Designing a minibinder for a KEOPS Pcc1-like subunit

The target, a KEOPS complex Pcc1-like subunit (possibly a single domain) from unclassified Candidatus Bathyarchaeota: MEAEAEVRVKLPGDLLEIALNSLLPETKVLFPRTRVKIESLNGELILEFEAKDTSALRAVLNSYLGWLKMIDEIYRRLERQKAS

The starting 88-residue minibinder: MEELSEEERRERRRRELELELLSLIRLGKIFGRAVRLVTGGKISAELYREAFEIYLERAEEIARRIENGDFEIALEIFKSLEVEIKIR

A model of the two together, with the target as the first chain:
Amino acid sequence: MEAEAEVRVKLPGDLLEIALNSLLPETKVLFPRTRVKIESLNGELILEFEAKDTSALRAVLNSYLGWLKMIDEIYRRLERQKAS
Amino acid sequence: MEELSEEERRERRRRELELELLSLIRLGKIFGRAVRLVTGGKISAELYREAFEIYLERAEEIARRIENGDFEIALEIFKSLEVEIKIR
Repeated sequence: MEAEAEVRVKLPGDLLEIALNSLLPETKVLFPRTRVKIESLNGELILEFEAKDTSALRAVLNSYLGWLKMIDEIYRRLERQKAS
Repeated sequence: MEELSEEERRERRRRELELELLSLIRLGKIFGRAVRLVTGGKISAELYREAFEIYLERAEEIARRIENGDFEIALEIFKSLEVEIKIR
């Protein structure tokens, strides 16, 4: 693996665990050009990426960031329904 | 300043496209999982439709990147979140 990245995102409350559990299964999918590790620590979601080259790194980063954005938007929209 | 051959550049673009298309498929799986985690598996049809619209917006953004051939990192996605990225 020739390219690496680390992403740290501060996520509040329940969202941290929701994001972790939403994305964790995707990190177990075997793709020959990328590896992704995910964990939570100190209020942060931490993603570690290894890719065969920079184009693969760019693609996997965009995937996970886009998925995380969707999870965040769903969380905020649906959690607001609980407020009166 | 060694440069990739034209064939190598085309091959890298094809692999990038494949990853983006797979990203779109996986988005749908993640959508279902996220909704279940947020709601505990109990959701009205109205709330589900609202969540589904969010999914469609994300899917459309991926599709626009594929159509335009734009595979740069989309940092604009995270204007509302505190994100730190380190590339090595």

The site covers two target helices (roughly Ile18 to Glu26 and Ser55 to Lys82), the loop around target Phe31, and a target strand near Val7. The binder lays three helices against this surface and pairs its own strand with the target's. All structures and binding effects here are computed, not measured. Every mutation is in the binder, and each variant is built on and compared with the working design, the best so far.

1. What would you expect Glu16 to Gln and Lys86 to Asn to do to binding strength? Prediction: probably nothing. Gln16 trades a salt bridge with target Arg58 for a hydrogen bond to target Ser55. Position 86 pairs with target Glu6 through backbone atoms, which asparagine also supplies. The starting design remains the working design.

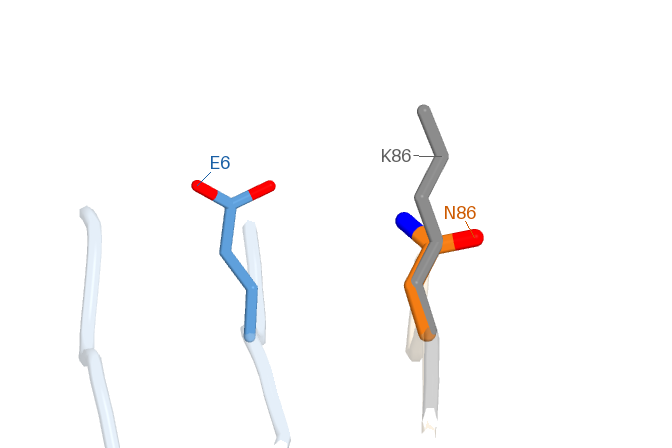
Lys86 to Asn beside target Glu6, with the old side chain gray, the new one orange and target residues blue. Throughout, dashed lines are the polar contacts of just the one model drawn; the text counts only contacts that most of the models share.

2. What is the binding outcome of Ile73 to Phe and Arg88 to Asn? Prediction: no meaningful shift. Either loop residue at 73 only grazes target Asn62, and Asn88 keeps the backbone pairing with target Glu4. Neither mutation is kept.

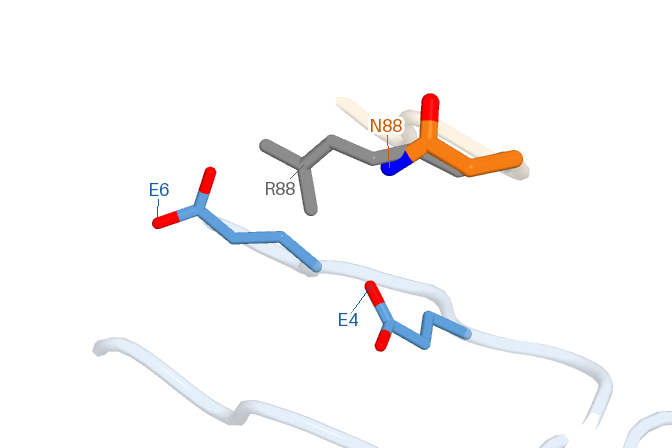
Arg88 to Asn, with target Glu4 and Glu6.

3. Is binding worse or better with Leu19 to Phe, Ser44 to Thr, Leu47 to Glu and Arg58 to Gln? Prediction: neither. In the first helix, Phe19 reaches beyond target Ala59 to Phe31, Pro32, Thr34 and Val60. Gln58 loses the salt bridge to target Glu73, Glu47 loses packing on target Gln81, and position 44 stays clear. Gains and losses may cancel, and nothing carries forward.

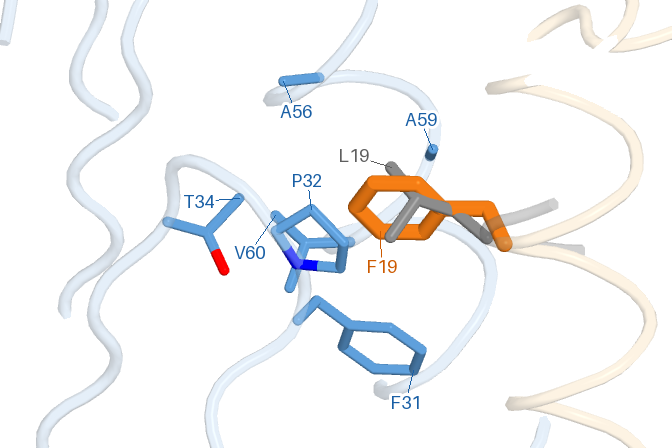
Leu19 to Phe, with target Phe31, Pro32, Thr34, Ala59 and Val60.

4. Is binding diminished by Glu16 to Gln, Arg58 to Gln, Phe78 to Tyr and Glu82 to Asp? Prediction: no, it stays about level. Salt bridges to target Arg58, Glu73 and Lys10 disappear, suggesting that they are dispensable. Tyr78 makes no lasting contact here. The working design stands.

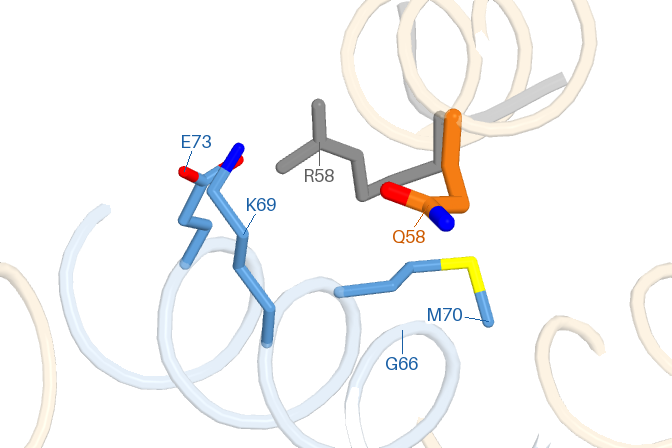
Arg58 to Gln, with target Gly66, Lys69, Met70 and Glu73.

5. How would binding shift with Glu16 to His, Arg33 to Lys, Ile54 to Arg and Leu81 to Lys? Prediction: it would likely weaken. Lys33 lacks arginine's hydrogen bond to the target Ser22 backbone and its salt bridge to target Glu26. Arg54 and Lys81 bring positive charge near target Arg77 and Arg76, while His16 loses a salt bridge. Any of these could contribute, and all are dropped.

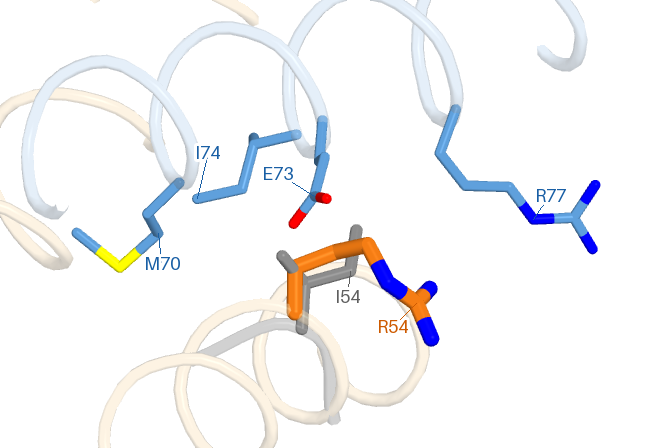
Ile54 to Arg, with target Met70, Glu73, Ile74 and Arg77.

6. What would you expect from Leu19 to Ile, Ile73 to Phe, Phe78 to Tyr and Lys86 to Asn? Prediction: probably stronger binding. Ile19 adds target Phe31 and Ala56 to its contact with Ala59, and Phe73 now rests on target Arg58 and Leu61. Tyr78 and Asn86 retain their predecessors' contacts. Broader hydrophobic packing may explain the gain, though no mutation is isolated and all but Ile19 have appeared in neutral variants. All four enter the working design.

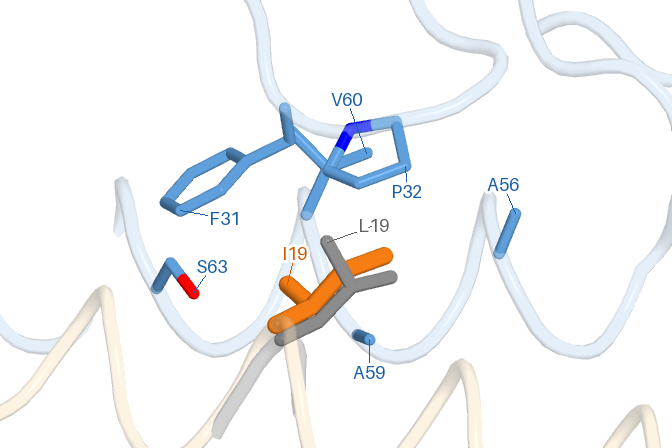
Leu19 to Ile, with target Phe31, Ala56 and Ala59.

7. What is the binding outcome of Arg12 to Lys, Leu27 to Gln, Arg58 to Pro and Tyr78 to Ile? Prediction: a large reduction. Gln27 places a polar amide against target Trp67 and Met70, a surface suited to hydrophobic partners. Lys12 and Pro58 lose their contacts, and Ile78 hardly reaches target Leu65. Since glutamine is tolerated at 58, any harm from proline may come from distorting the second helix. The variant is discarded.

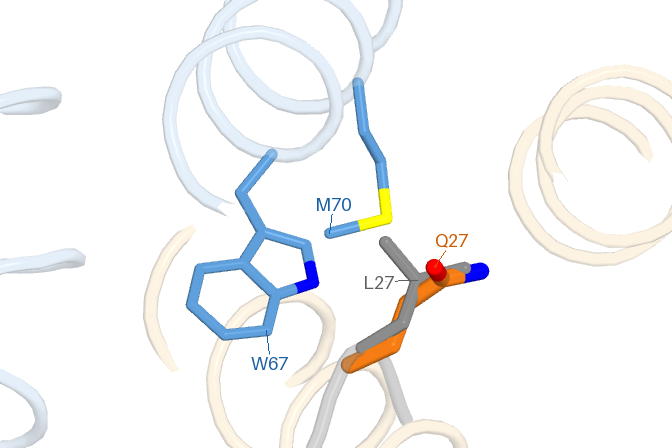
Leu27 to Gln, with target Trp67 and Met70.

8. Is binding worse or better with Val35 to Leu and Val83 to Ala? Prediction: better. Their own contacts do not explain it: Leu35 merely brushes target Ile74 and Leu78, and position 83 remains marginal along the target strand. The binder may settle differently, since its Ile30 now meets target Leu23, its Ala34 meets target Ile71, and its Tyr78 hydrogen-bonds to target Asn62. Both mutations join the working design.

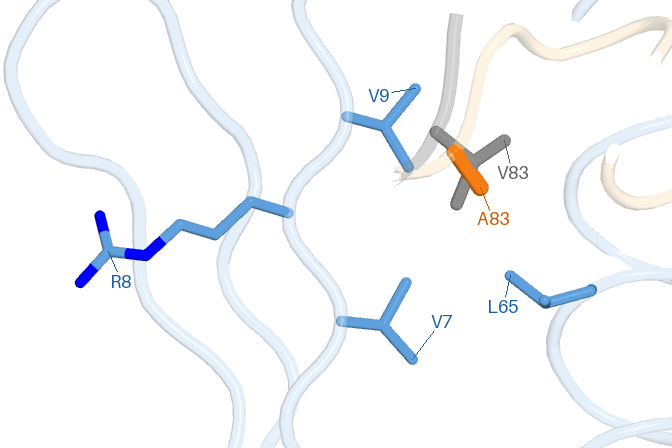
Val83 to Ala, with target Val7, Arg8, Val9 and Leu65.

9. Is binding diminished by Ser23 to Ala and Ile54 to Ala? Prediction: no, it is essentially unchanged. Ala23 replaces side-chain hydrogen bonds to target Ser63 and Trp67 with packing, and keeps its backbone bond to Trp67. Ala54 still touches target Glu73, Ile74 and Arg77. Small side chains apparently suffice, but neither is adopted.

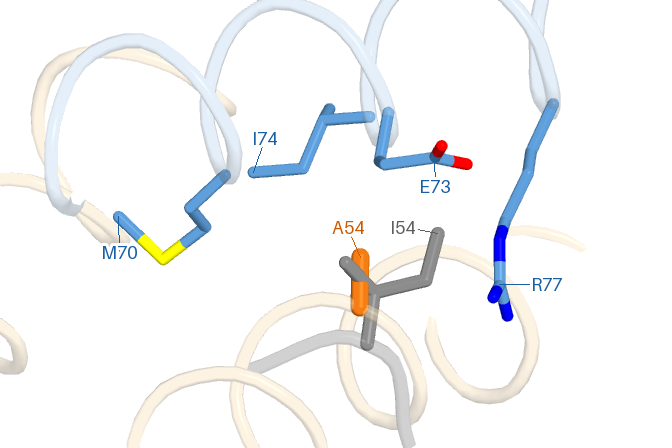
Ile54 to Ala, with target Met70, Glu73, Ile74 and Arg77.

10. How would binding shift with Arg15 to Tyr, Glu18 to Leu, Ala83 to Trp and Ile85 to His? Prediction: it would likely weaken. Tyr15 removes a like-charge pairing with target Arg33 and hydrogen-bonds to the target Pro32 backbone. However, Leu18, Trp83 and His85 make no stable contact. Losing Ile85's packing on target Val7 may loosen the paired strands. None is kept.

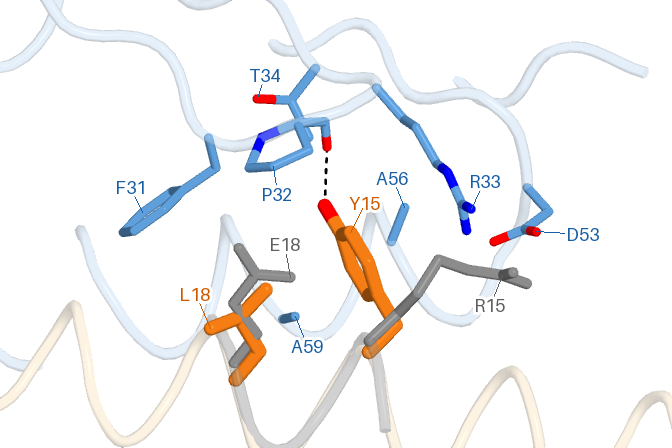
Arg15 to Tyr and Glu18 to Leu, with target Pro32, Arg33 and Ala56.

11. What would you expect from Arg33 to Tyr, Leu35 to Met, Glu50 to Asp and Leu81 to Tyr? Prediction: probably much weaker binding. Tyr33 forfeits the polar bonds to target Ser22 and Glu26. Tyr81 hydrogen-bonds to target Asp72 and Arg76 but abandons target Leu65, Leu68 and Lys69. These losses seem to outweigh Met35 packing on target Ile74 and Asp50 pairing with target Arg77. The working design stands.

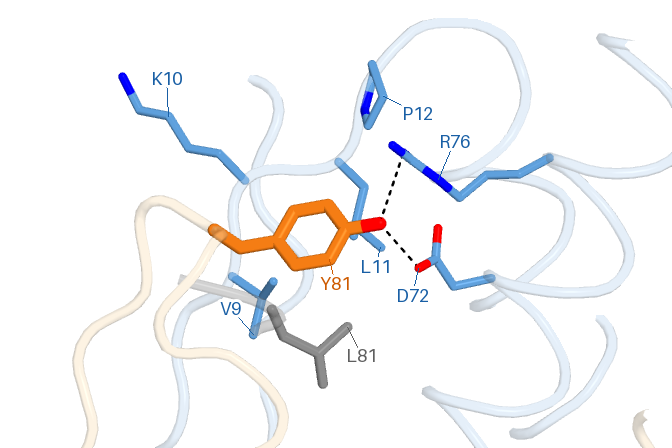
Leu81 to Tyr, with the old binder laid onto the new pose, near target Asp72 and Arg76.

12. What is the binding outcome of Tyr55 to Phe and Tyr78 to Phe? Prediction: a reduction. The rings still pack on target Met70 and Leu65 respectively, but each loses its hydroxyl, and position 78 no longer bonds to target Asn62. That bond is one possible cause, though the two mutations cannot be separated. Both tyrosines stay.

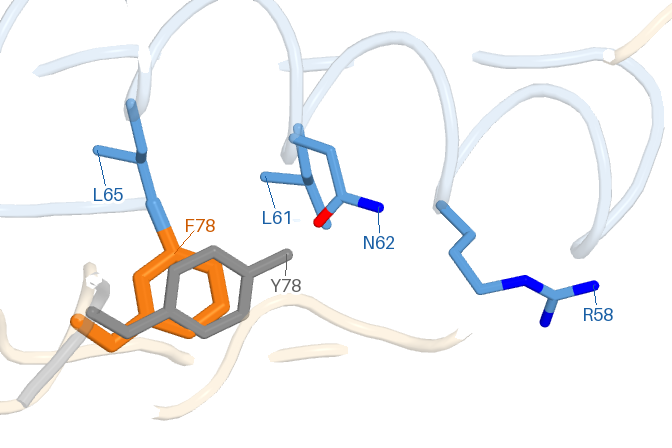
Tyr78 to Phe, with target Asn62 and Leu65.

13. Is binding worse or better with Leu27 to Ala, Ala34 to Leu, Tyr78 to Leu and Ser80 to Ala? Prediction: neither. Ala27 largely withdraws from target Trp67 and Met70, and the side-chain hydrogen bonds from 78 and 80 to target Asn62 and Lys69 vanish, so neither bond appears essential. New packing may compensate, with Leu34 reaching target Ile74 and Leu78 reaching target Val7. Nothing carries forward.

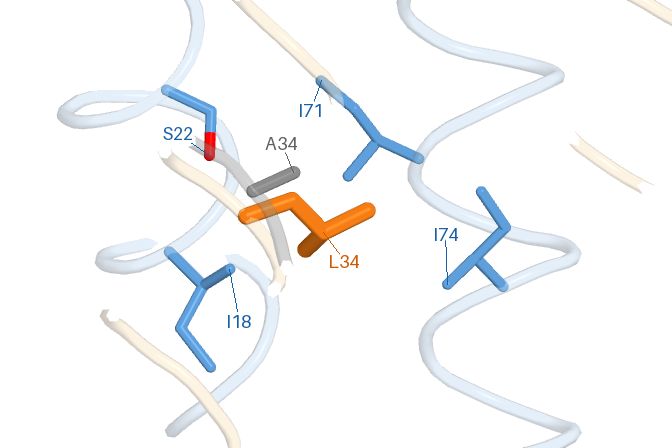
Ala34 to Leu, with target Ile71 and Ile74.

14. Is binding diminished by Glu50 to Ser and Ser80 to Trp? Prediction: yes. Ser50 gains hydrogen bonds to target Arg77, while Trp80 loses the bond to target Lys69 and finds no replacement. Alanine is tolerated at 80, so tryptophan's bulk may be unsettling the third helix, whose Ile77 and Tyr78 also lose contacts. Both mutations are dropped.

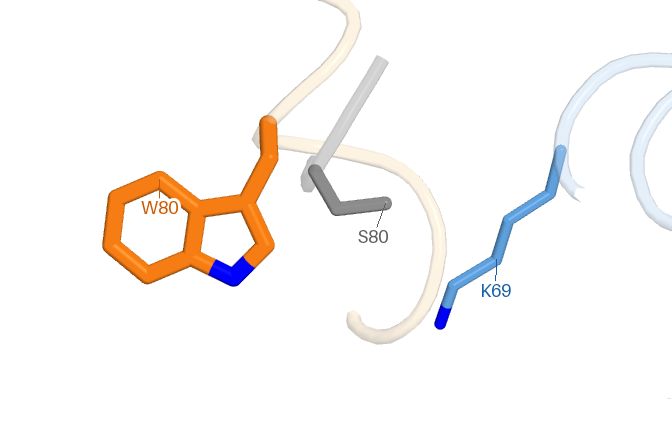
Ser80 to Trp, with target Lys69.

15. How would binding shift with Glu16 to Tyr, Arg33 to Lys, Ile54 to Val and Glu84 to Phe? Prediction: it would likely weaken. Tyr16 exchanges its salt bridge for packing and a hydrogen bond to target Asn62, Val54 adds target Met70, and Phe84 preserves strand pairing. Lys33 again misses the polar bonds to target Ser22 and Glu26, making it a recurring suspect, though never tested alone. The working design stands.

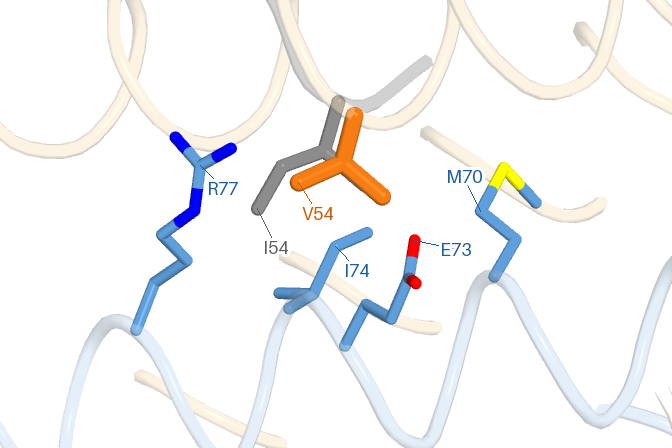
Ile54 to Val, with target Met70, Glu73, Ile74 and Arg77.

16. What would you expect from Leu37 to Asn and Ala51 to Arg? Prediction: probably far weaker binding. No reliable bound arrangement emerges, so the new contacts are unknown. Leu37 normally covers target Ile18, Asn21 and Ser22, and Ala51 lies close to target Ile74. Polar or bulky charged groups may fit poorly beside these isoleucines. Neither mutation is kept.

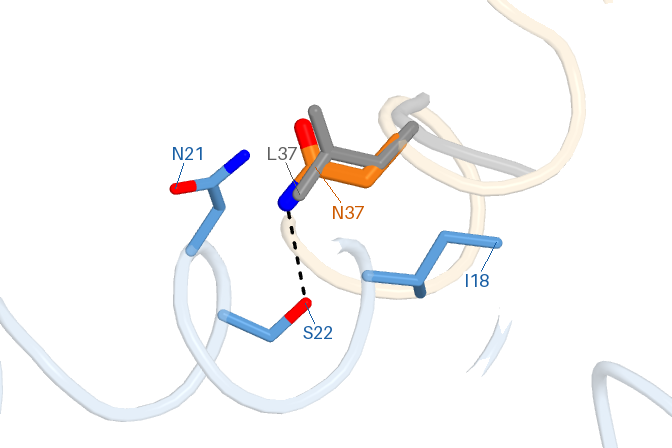
Leu37 to Asn, with target Ile18, Asn21 and Ser22.

17. What is the binding outcome of Glu18 to Asp and Leu27 to Phe? Prediction: a large reduction. Asp18 loses only a glancing contact with target Pro32. Phe27 adds target Gly66 to Trp67 and Met70, while binder Ile30 loses target Leu23. The ring may be too large, although aspartate could also destabilize the first helix. The variant is discarded.

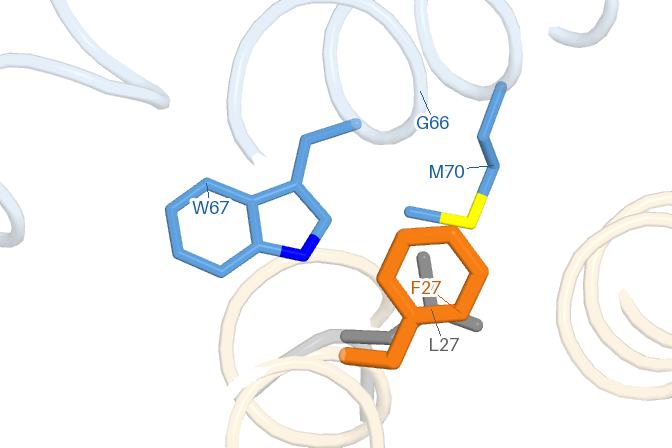
Leu27 to Phe, with target Gly66, Trp67 and Met70.

The best design overall is variant 8, carrying Ile19, Leu35, Phe73, Tyr78, Ala83 and Asn86. It is predicted to bind far better than the start, through a confidently modelled interface.

Its sequence: MEELSEEERRERRRRELEIELLSLIRLGKIFGRALRLVTGGKISAELYREAFEIYLERAEEIARRIENGDFEFALEIYKSLEAEINIR

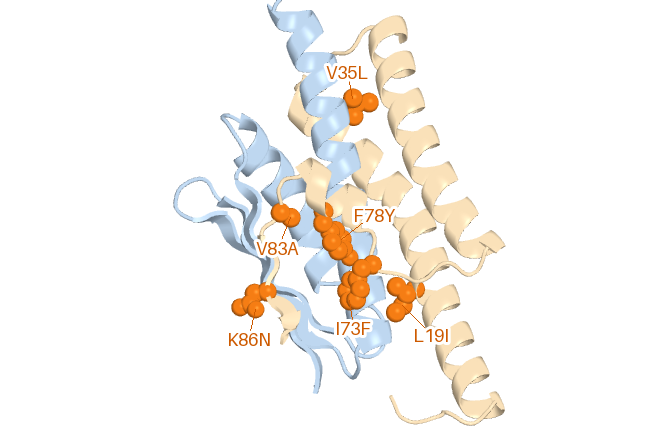
The final complex, with the target pale blue, the binder pale orange and side chains that differ from the start as orange spheres.

The predictions favor a hydrophobic first-helix face, with binder Leu27, Ile30, Phe31, Leu37 and Val38 covering target Trp67, Met70, Ile71, Ile74 and Ile18. Beside it, they favor binder Arg33 bonding to target Ser22 and Glu26, and binder Ile19 and Phe73 packing on target Phe31 and Leu61 respectively. Binder Tyr78 and Leu81 suit target Leu65. The binder strand pairs through its backbone, tolerating asparagine at 86 and 88, while Ile85 packs on target Val7.

Several peripheral salt bridges appear optional, and extra contacts alone do not ensure a predicted gain. Although the evidence comes from combined mutations, the predictions argue against replacing binder Arg33, against polar or aromatic residues at 27, and against polar ones at 37 and 81. They also disfavor arginine at 51 or 54, proline at 58, and tryptophan at 80 or 83.